Client: The target is the L1 transposable element RRM domain-containing protein from Metatheria.

Target sequence: MKENLQRNSDQKEKDDQKAKDEIQSLRTRVKQLESSDLTRQQDIIKQNKKNEKIEENVKHLIHKTEDLGNRSRRDNLRIIGLPEDHDKRKSLDIILEEIIQENCPEILEQEGKVEIERIHRSPPVFNPQLTTPRNVIAKFKNNQIKEQVLQAAKKKPFRYHGNMVRITQDLSASTLKDQKAWNMIFRKARELGLQPRIKYPSKLTIFLQGKVWSFKTTEEFQAFINKRPDLNRKFEVQPQNSRESSKGN

Starting binder: MLNLSDEEMKLYYKFAYEIAYKSTGGKYPKPKDMTLEDFLNSDFNFDDLTEEEFEEVEKLFKEKKAKQ

Predicted starting complex, target first:
Amino acid sequence: MKENLQRNSDQKEKDDQKAKDEIQSLRTRVKQLESSDLTRQQDIIKQNKKNEKIEENVKHLIHKTEDLGNRSRRDNLRIIGLPEDHDKRKSLDIILEEIIQENCPEILEQEGKVEIERIHRSPPVFNPQLTTPRNVIAKFKNNQIKEQVLQAAKKKPFRYHGNMVRITQDLSASTLKDQKAWNMIFRKARELGLQPRIKYPSKLTIFLQGKVWSFKTTEEFQAFINKRPDLNRKFEVQPQNSRESSKGN
Amino acid sequence: MLNLSDEEMKLYYKFAYEIAYKSTGGKYPKPKDMTLEDFLNSDFNFDDLTEEEFEEVEKLFKEKKAKQ
Repeated sequence: MKENLQRNSDQKEKDDQKAKDEIQSLRTRVKQLESSDLTRQQDIIKQNKKNEKIEENVKHLIHKTEDLGNRSRRDNLRIIGLPEDHDKRKSLDIILEEIIQENCPEILEQEGKVEIERIHRSPPVFNPQLTTPRNVIAKFKNNQIKEQVLQAAKKKPFRYHGNMVRITQDLSASTLKDQKAWNMIFRKARELGLQPRIKYPSKLTIFLQGKVWSFKTTEEFQAFINKRPDLNRKFEVQPQNSRESSKGN
Repeated sequence: MLNLSDEEMKLYYKFAYEIAYKSTGGKYPKPKDMTLEDFLNSDFNFDDLTEEEFEEVEKLFKEKKAKQ
């Protein structure tokens, strides 16, 4: 009978040791998992820093690309609505000179010949499935002459051989979007007599108190207005029976 | 302007675009559904309007608002 009690005691010691060995194995595995998790957390942090840097670099490249695109288009005008058959027998250079002669001849009288670096249809390949004429893109050698033609086209519609044509600044899609952010501010400034202009690539100017004020962003304009309560009130109030009063400040 | 509703902005864009579209004999690219989003995504810009066209757009816009 003592042999059976000794055997039961020996078995309990073996079971206890096996449990201790299992606990130690689990502790080792937990430490290994914790170490691996810490390494993985450090790798995630490092990758997040790399991603943030890449995002900054992409943003910088986008801004640089837009800036280069704006510089390359600065001297361009876009002619909209010129029928495709007009440049089958004449070069576009001659057509542009005739458009200027018909609509704003004083520019030719003052400047002589308008020098064009290049002029072409865009896109270069004609697609006969399209129902609208391709735009004409003209790059002027002299920006001041380009601006004179553009400003003349803003005063009255241009015509060429009985067809109306529209002359606009050649804008990238992103610059056009930036300019559109000014549209409602431009409308209100015009109504208020502030003589607003959109300057290339996307600046608003107004004439106020004998000075020209320039704004690169709508946030700059809003800050300017916030400092001038009389002006701020006019931009916030819808015009209806609008001659009510201008209270001095 | 800064207080215009989306419907008021859409109305103003619609009048401005229709006048610019007519001035090219229907050759200016047309927005698909004439929604405010379509106007904002189009090639049309207010700076492209002549002074006479602006006066006409303002007249139409004010007349339409007065009927509301």

Consultant: All structures and binding outcomes here are computed predictions, not measurements.

Client: Binder Asp47, in a loop, touches target Ile198 and forms a salt bridge and backbone hydrogen bond with Lys154. Is the Asp47Leu mutant a stronger binder?

Consultant: Yes, it is predicted to be stronger. Leu47 keeps the backbone bond and Ile198 contact and adds target Gln179 and Phe186. A compact nonpolar side chain probably fits here well enough to outweigh the lost salt bridge. This becomes the parent sequence.

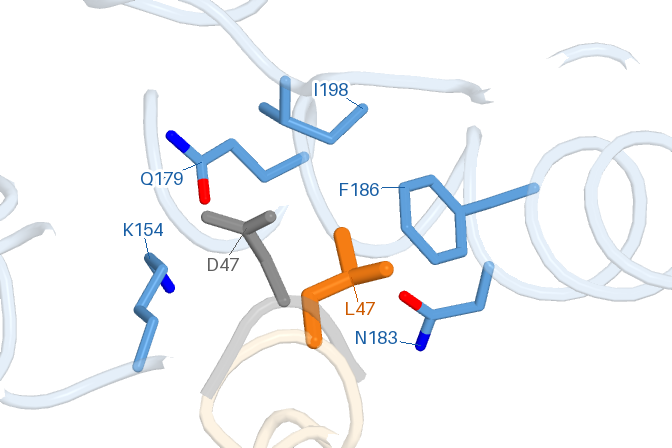
Asp47Leu, old side chain gray and new orange, with target Lys154, Gln179, Phe186 and Ile198 in blue. These views use one predicted model apiece and draw its polar contacts as dashes; the text follows the consensus of the predictions, so the two can differ.

Client: Binder Leu2, in a loop, rests against target Met184. Up, down or flat: binding after Leu2Ala?

Consultant: Flat, as modelled, so the parent stays. Ala2 makes a backbone hydrogen bond with target Phe235, perhaps offsetting the lost packing.

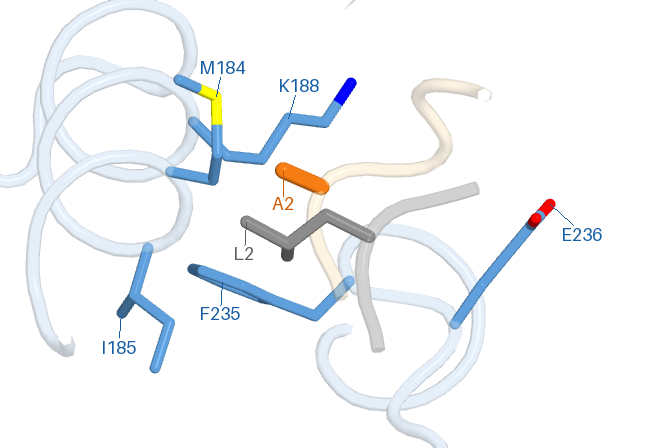
Leu2Ala with target Met184, Ile185 and Phe235.

Client: Binder loop residue Thr50 touches target Lys154 and Lys156. With Thr50Glu, does the binder become less sticky?

Consultant: Yes, far less sticky in the prediction, so Thr50 stays. The binder shifts, Glu50 meets target Pro157 and Met164, and binder Glu51 and Glu55 lose their bonds to target Lys154 and Arg190, respectively. Despite the nearby lysines, a longer acidic side chain apparently fits poorly.

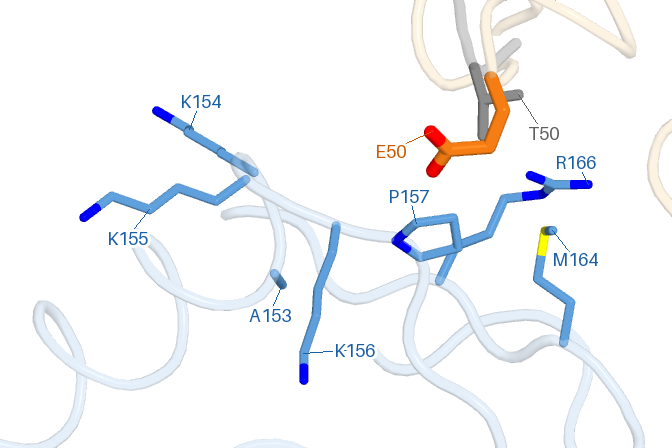
Thr50Glu with target Lys154, Lys156, Pro157 and Met164.

Client: Binder Asn3, in a loop, touches target Glu236, while Met9, in the binder's first helix, touches target Met184. Is Asn3Asp with Met9Phe tolerated without loss of affinity?

Consultant: No, predicted affinity is lost, and neither is kept. Asp3 has no stable contact; Phe9 still touches target Met184, but binder Tyr13 no longer does. Charge repulsion or crowding could be responsible, but the pair cannot separate them.

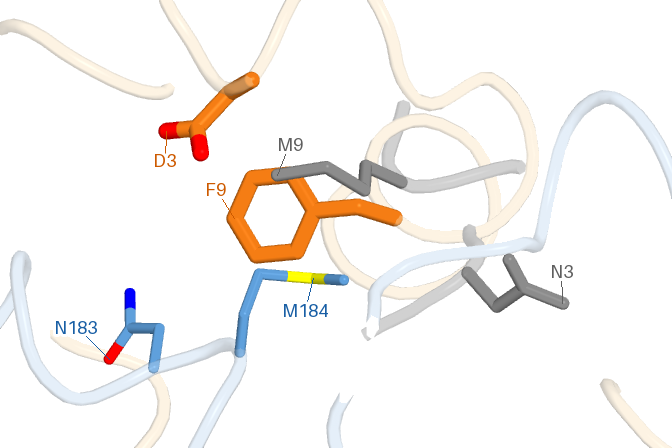
Asn3Asp and Met9Phe with target Asn183 and Met184, the old binder overlaid on the new pose.

Client: Binder loop residue Lys27 lies against target Gly81. Is my colleague right that Lys27Gly binds more poorly than the parent sequence?

Consultant: No, it is predicted to bind more strongly, and joins the parent sequence. Gly27 only grazes target Ile80, Gly81, Thr132 and Pro133, so the contacts don't explain the gain.

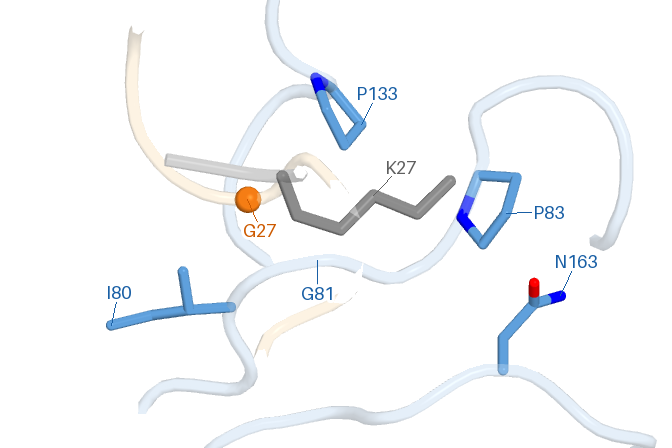
Lys27Gly with target Ile80, Gly81 and Pro133.

Client: Phe61, in the binder's third helix, leans on target Arg187. Is the Phe61Met mutant a stronger binder?

Consultant: No, it is expected to bind about as well, and is not kept. Met61 hardly reaches Arg187, suggesting that the ring's contact contributes little.

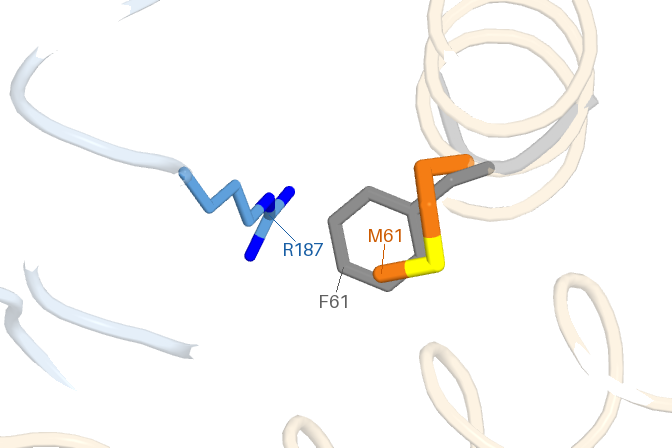
Phe61Met with target Arg187.

Client: Binder loop residue Leu4 just brushes target Met184 and Arg187. Up, down or flat after Leu4Phe?

Consultant: Predicted binding is flat, and the parent stands. Phe4 settles against target Met184 and Ile185, while binder Leu2 leaves Met184 for target Phe221, Gln222 and Ile225. Binder Asn3 and Tyr13 lose contacts, so gains and losses may cancel.

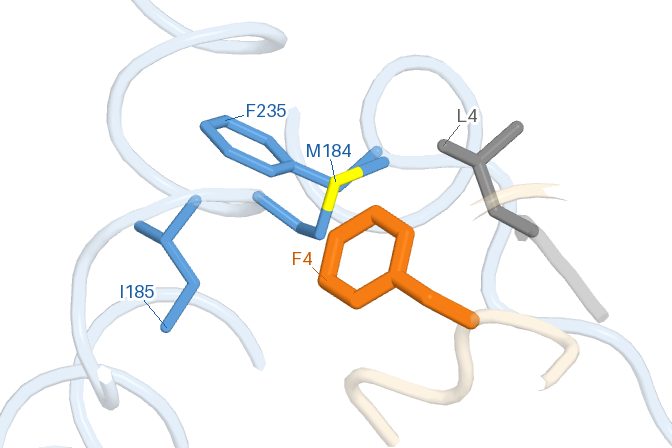
Leu4Phe with target Met184, Ile185 and Phe235, the old binder overlaid on the new pose.

Client: Binder Met1 touches target Ile185 and Gln222. Binder loop residue Asn45 touches target Leu176 and Lys180 and hydrogen-bonds to Gln179. Do Met1Phe and Asn45Phe together make the binder less sticky?

Consultant: Yes, far less, as computed; both are dropped. The rings keep the same neighbours, but the Gln179 bond disappears, as do backbone bonds from binder Phe39 and Phe44 to target Lys180. Phe45 may distort the loop, though neither substitution can be blamed alone.

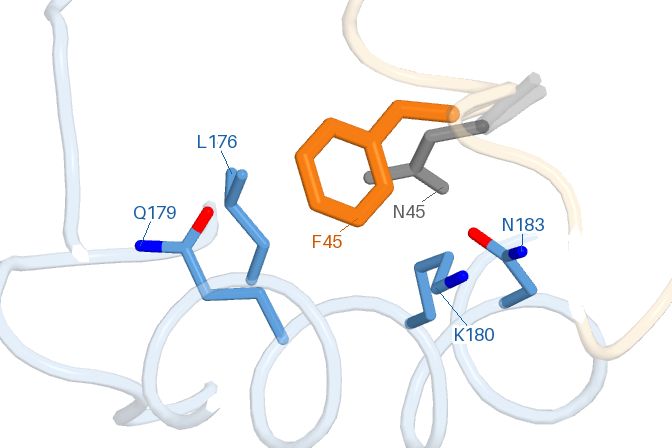
Asn45Phe with target Leu176, Gln179, Lys180 and Asn183.

Client: Is Asn45Met, replacing that same hydrogen-bonding asparagine, tolerated without loss of affinity?

Consultant: No, modelled affinity falls, so Asn45 stays. Met45 touches target Leu176, Gln179 and Lys180 without the hydrogen bond, and binder Leu47 loses contact with Gln179. Both replacements suggest that this site prefers a small polar side chain.

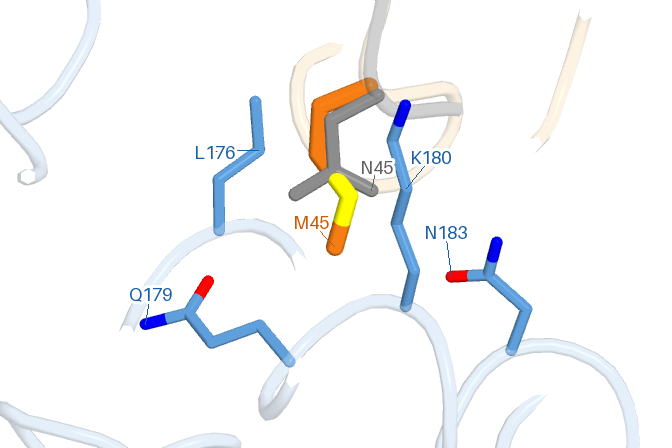
Asn45Met with target Leu176, Gln179, Lys180 and Asn183.

Client: Binder loop residue Pro29 sits against target Thr132. My colleague thinks Pro29Ile binds more poorly. Is that true?

Consultant: No, predicted binding is comparable, and the parent is unchanged. Ile29 only skims Thr132, so that contact seems dispensable.

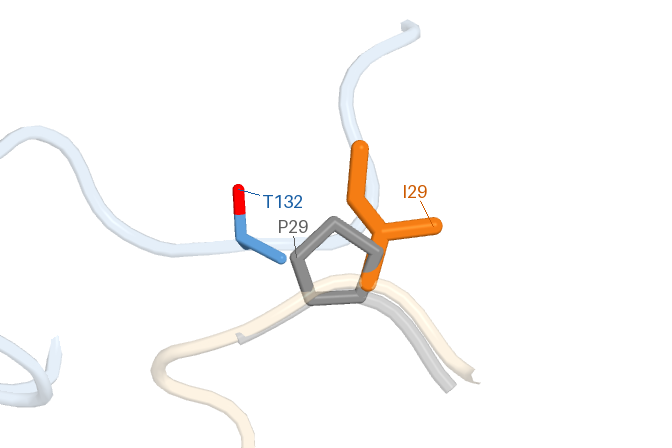
Pro29Ile with target Thr132.

Client: Binder Leu47 nestles against target Gln179, Phe186 and Ile198. Is the Leu47Trp mutant a stronger binder?

Consultant: No, it is predicted to be weaker, so Leu47 stays. Trp47 keeps those partners and hydrogen-bonds to target Asn183, but binder Tyr13 and Thr24 lose packing against target Asn183 and Arg166, respectively. The large ring may unsettle the surrounding interface.

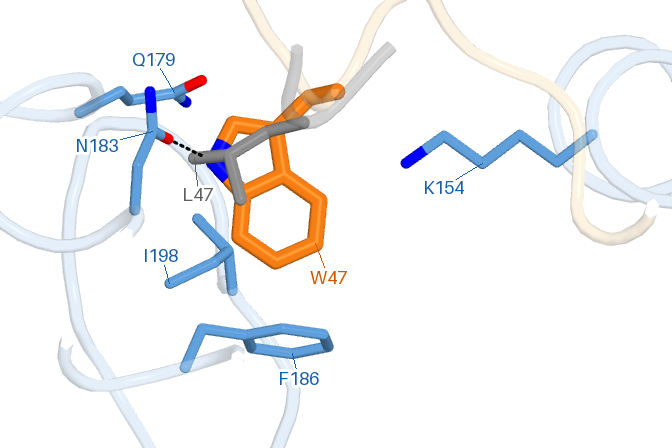
Leu47Trp with target Gln179, Asn183, Phe186 and Ile198.

Client: Leu40, in the binder's second helix, bonds through its backbone to target Lys180; Glu52, in its third, grazes target Lys155. Up, down or flat after Leu40Met with Glu52Lys?

Consultant: Flat in the prediction; neither is kept. Met40 retains the bond and adds packing against Lys180, while Lys52 finds no lasting partner. Probably the backbone matters more than the side chain at position 40.

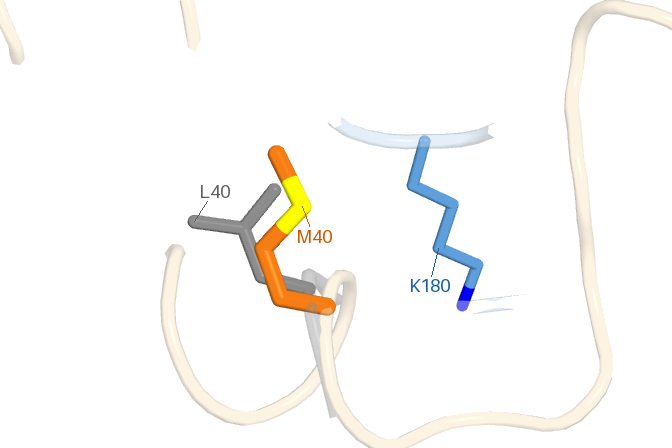
Leu40Met with target Lys180.

Client: Binder Asn3 touches target Glu236. With Asn3Glu, does the binder become less sticky?

Consultant: No, it is modelled as equally sticky, and the parent stays. Glu3 touches target Val237 instead, suggesting that the Glu236 contact is not essential.

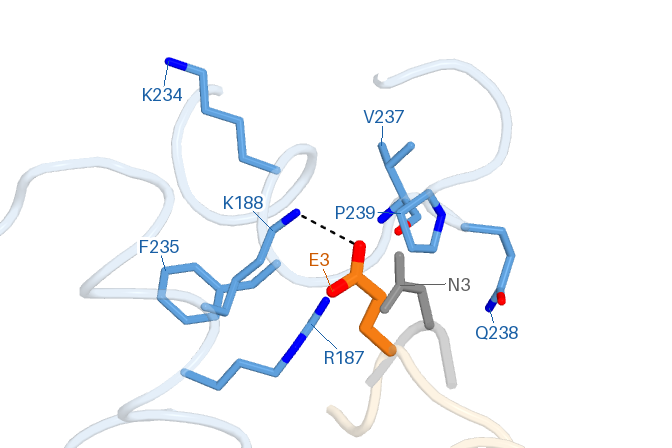
Asn3Glu with target Phe235, Val237 and Gln238.

Client: Binder Leu4 brushes target Met184 and Arg187, and binder loop residue Phe46 rests on target Asn183 and Met184. Is Leu4Phe with Phe46Pro tolerated without loss of affinity?

Consultant: Yes, and predicted affinity even improves, so both enter the parent sequence. Phe4 meets target Met184 and Ile185, binder Leu2 moves to target Phe221 and Gln222, and Pro46 keeps only the Asn183 contact. Since Leu4Phe alone is neutral, proline seems to make the difference, perhaps by stiffening the loop, though it may need Phe4 alongside.

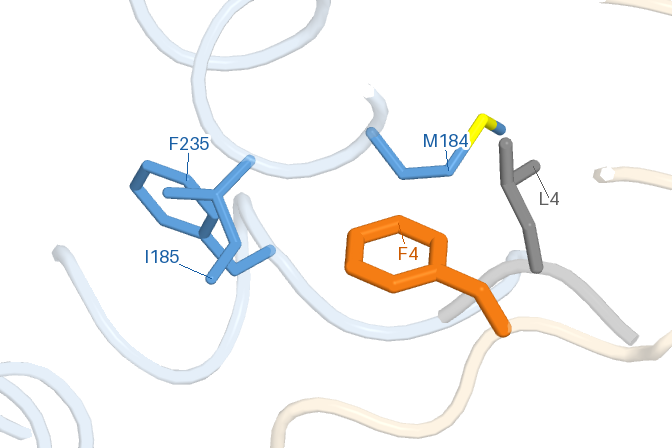
Leu4Phe in the double mutant with target Met184, Ile185 and Phe235, the old binder overlaid on the new pose.

Client: Binder loop residue Asp48 touches target Thr168 and bonds through its backbone to Arg166. Does Asp48Gly bind more poorly, as my colleague thinks?

Consultant: No, computed binding is comparable, and Asp48 stays. Gly48 loses the Thr168 contact but keeps the backbone bond, which may be what counts here.

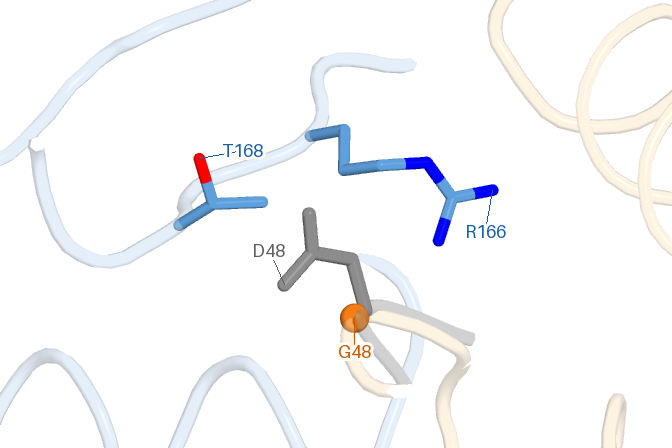
Asp48Gly with target Arg166 and Thr168.

Client: Which design ranks best overall?

Consultant: The mutant carrying Leu4Phe, Lys27Gly, Phe46Pro and Asp47Leu. It is predicted to bind far better than the start, with a confidently modelled interface.

Its sequence: MLNFSDEEMKLYYKFAYEIAYKSTGGGYPKPKDMTLEDFLNSDFNPLDLTEEEFEEVEKLFKEKKAKQ

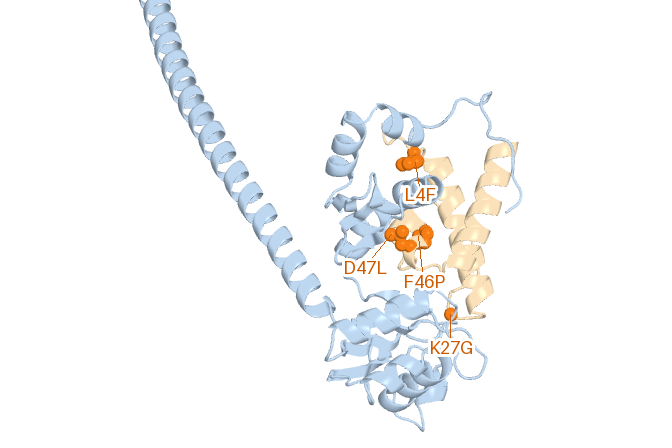
The final complex, target pale blue and binder pale orange, with side chains that differ from the start as orange spheres.

Client: What does this target want from a binder?

Consultant: The predictions favor a medium-sized hydrophobic residue at binder position 47, against target Phe186 and Ile198, with hydrogen-bonding asparagine at 45 and threonine at 50. They also favor glycine at 27, and proline at 46 paired with phenylalanine at 4, which covers target Met184 and Ile185.

Around these, the binder's backbone at 39, 40, 42 and 44 holds target Lys180. Binder Glu53, Glu55 and Glu58 form salt bridges with target Arg166, Arg190 and Arg187, respectively, though no mutant tests those glutamates directly.

The predictions argue against aspartate or tryptophan at 47, large nonpolar residues at 45, glutamate at 50, and Asn3Asp combined with Met9Phe. They appear to reward side chains that fit while leaving the neighbouring hydrogen bonds and packing intact.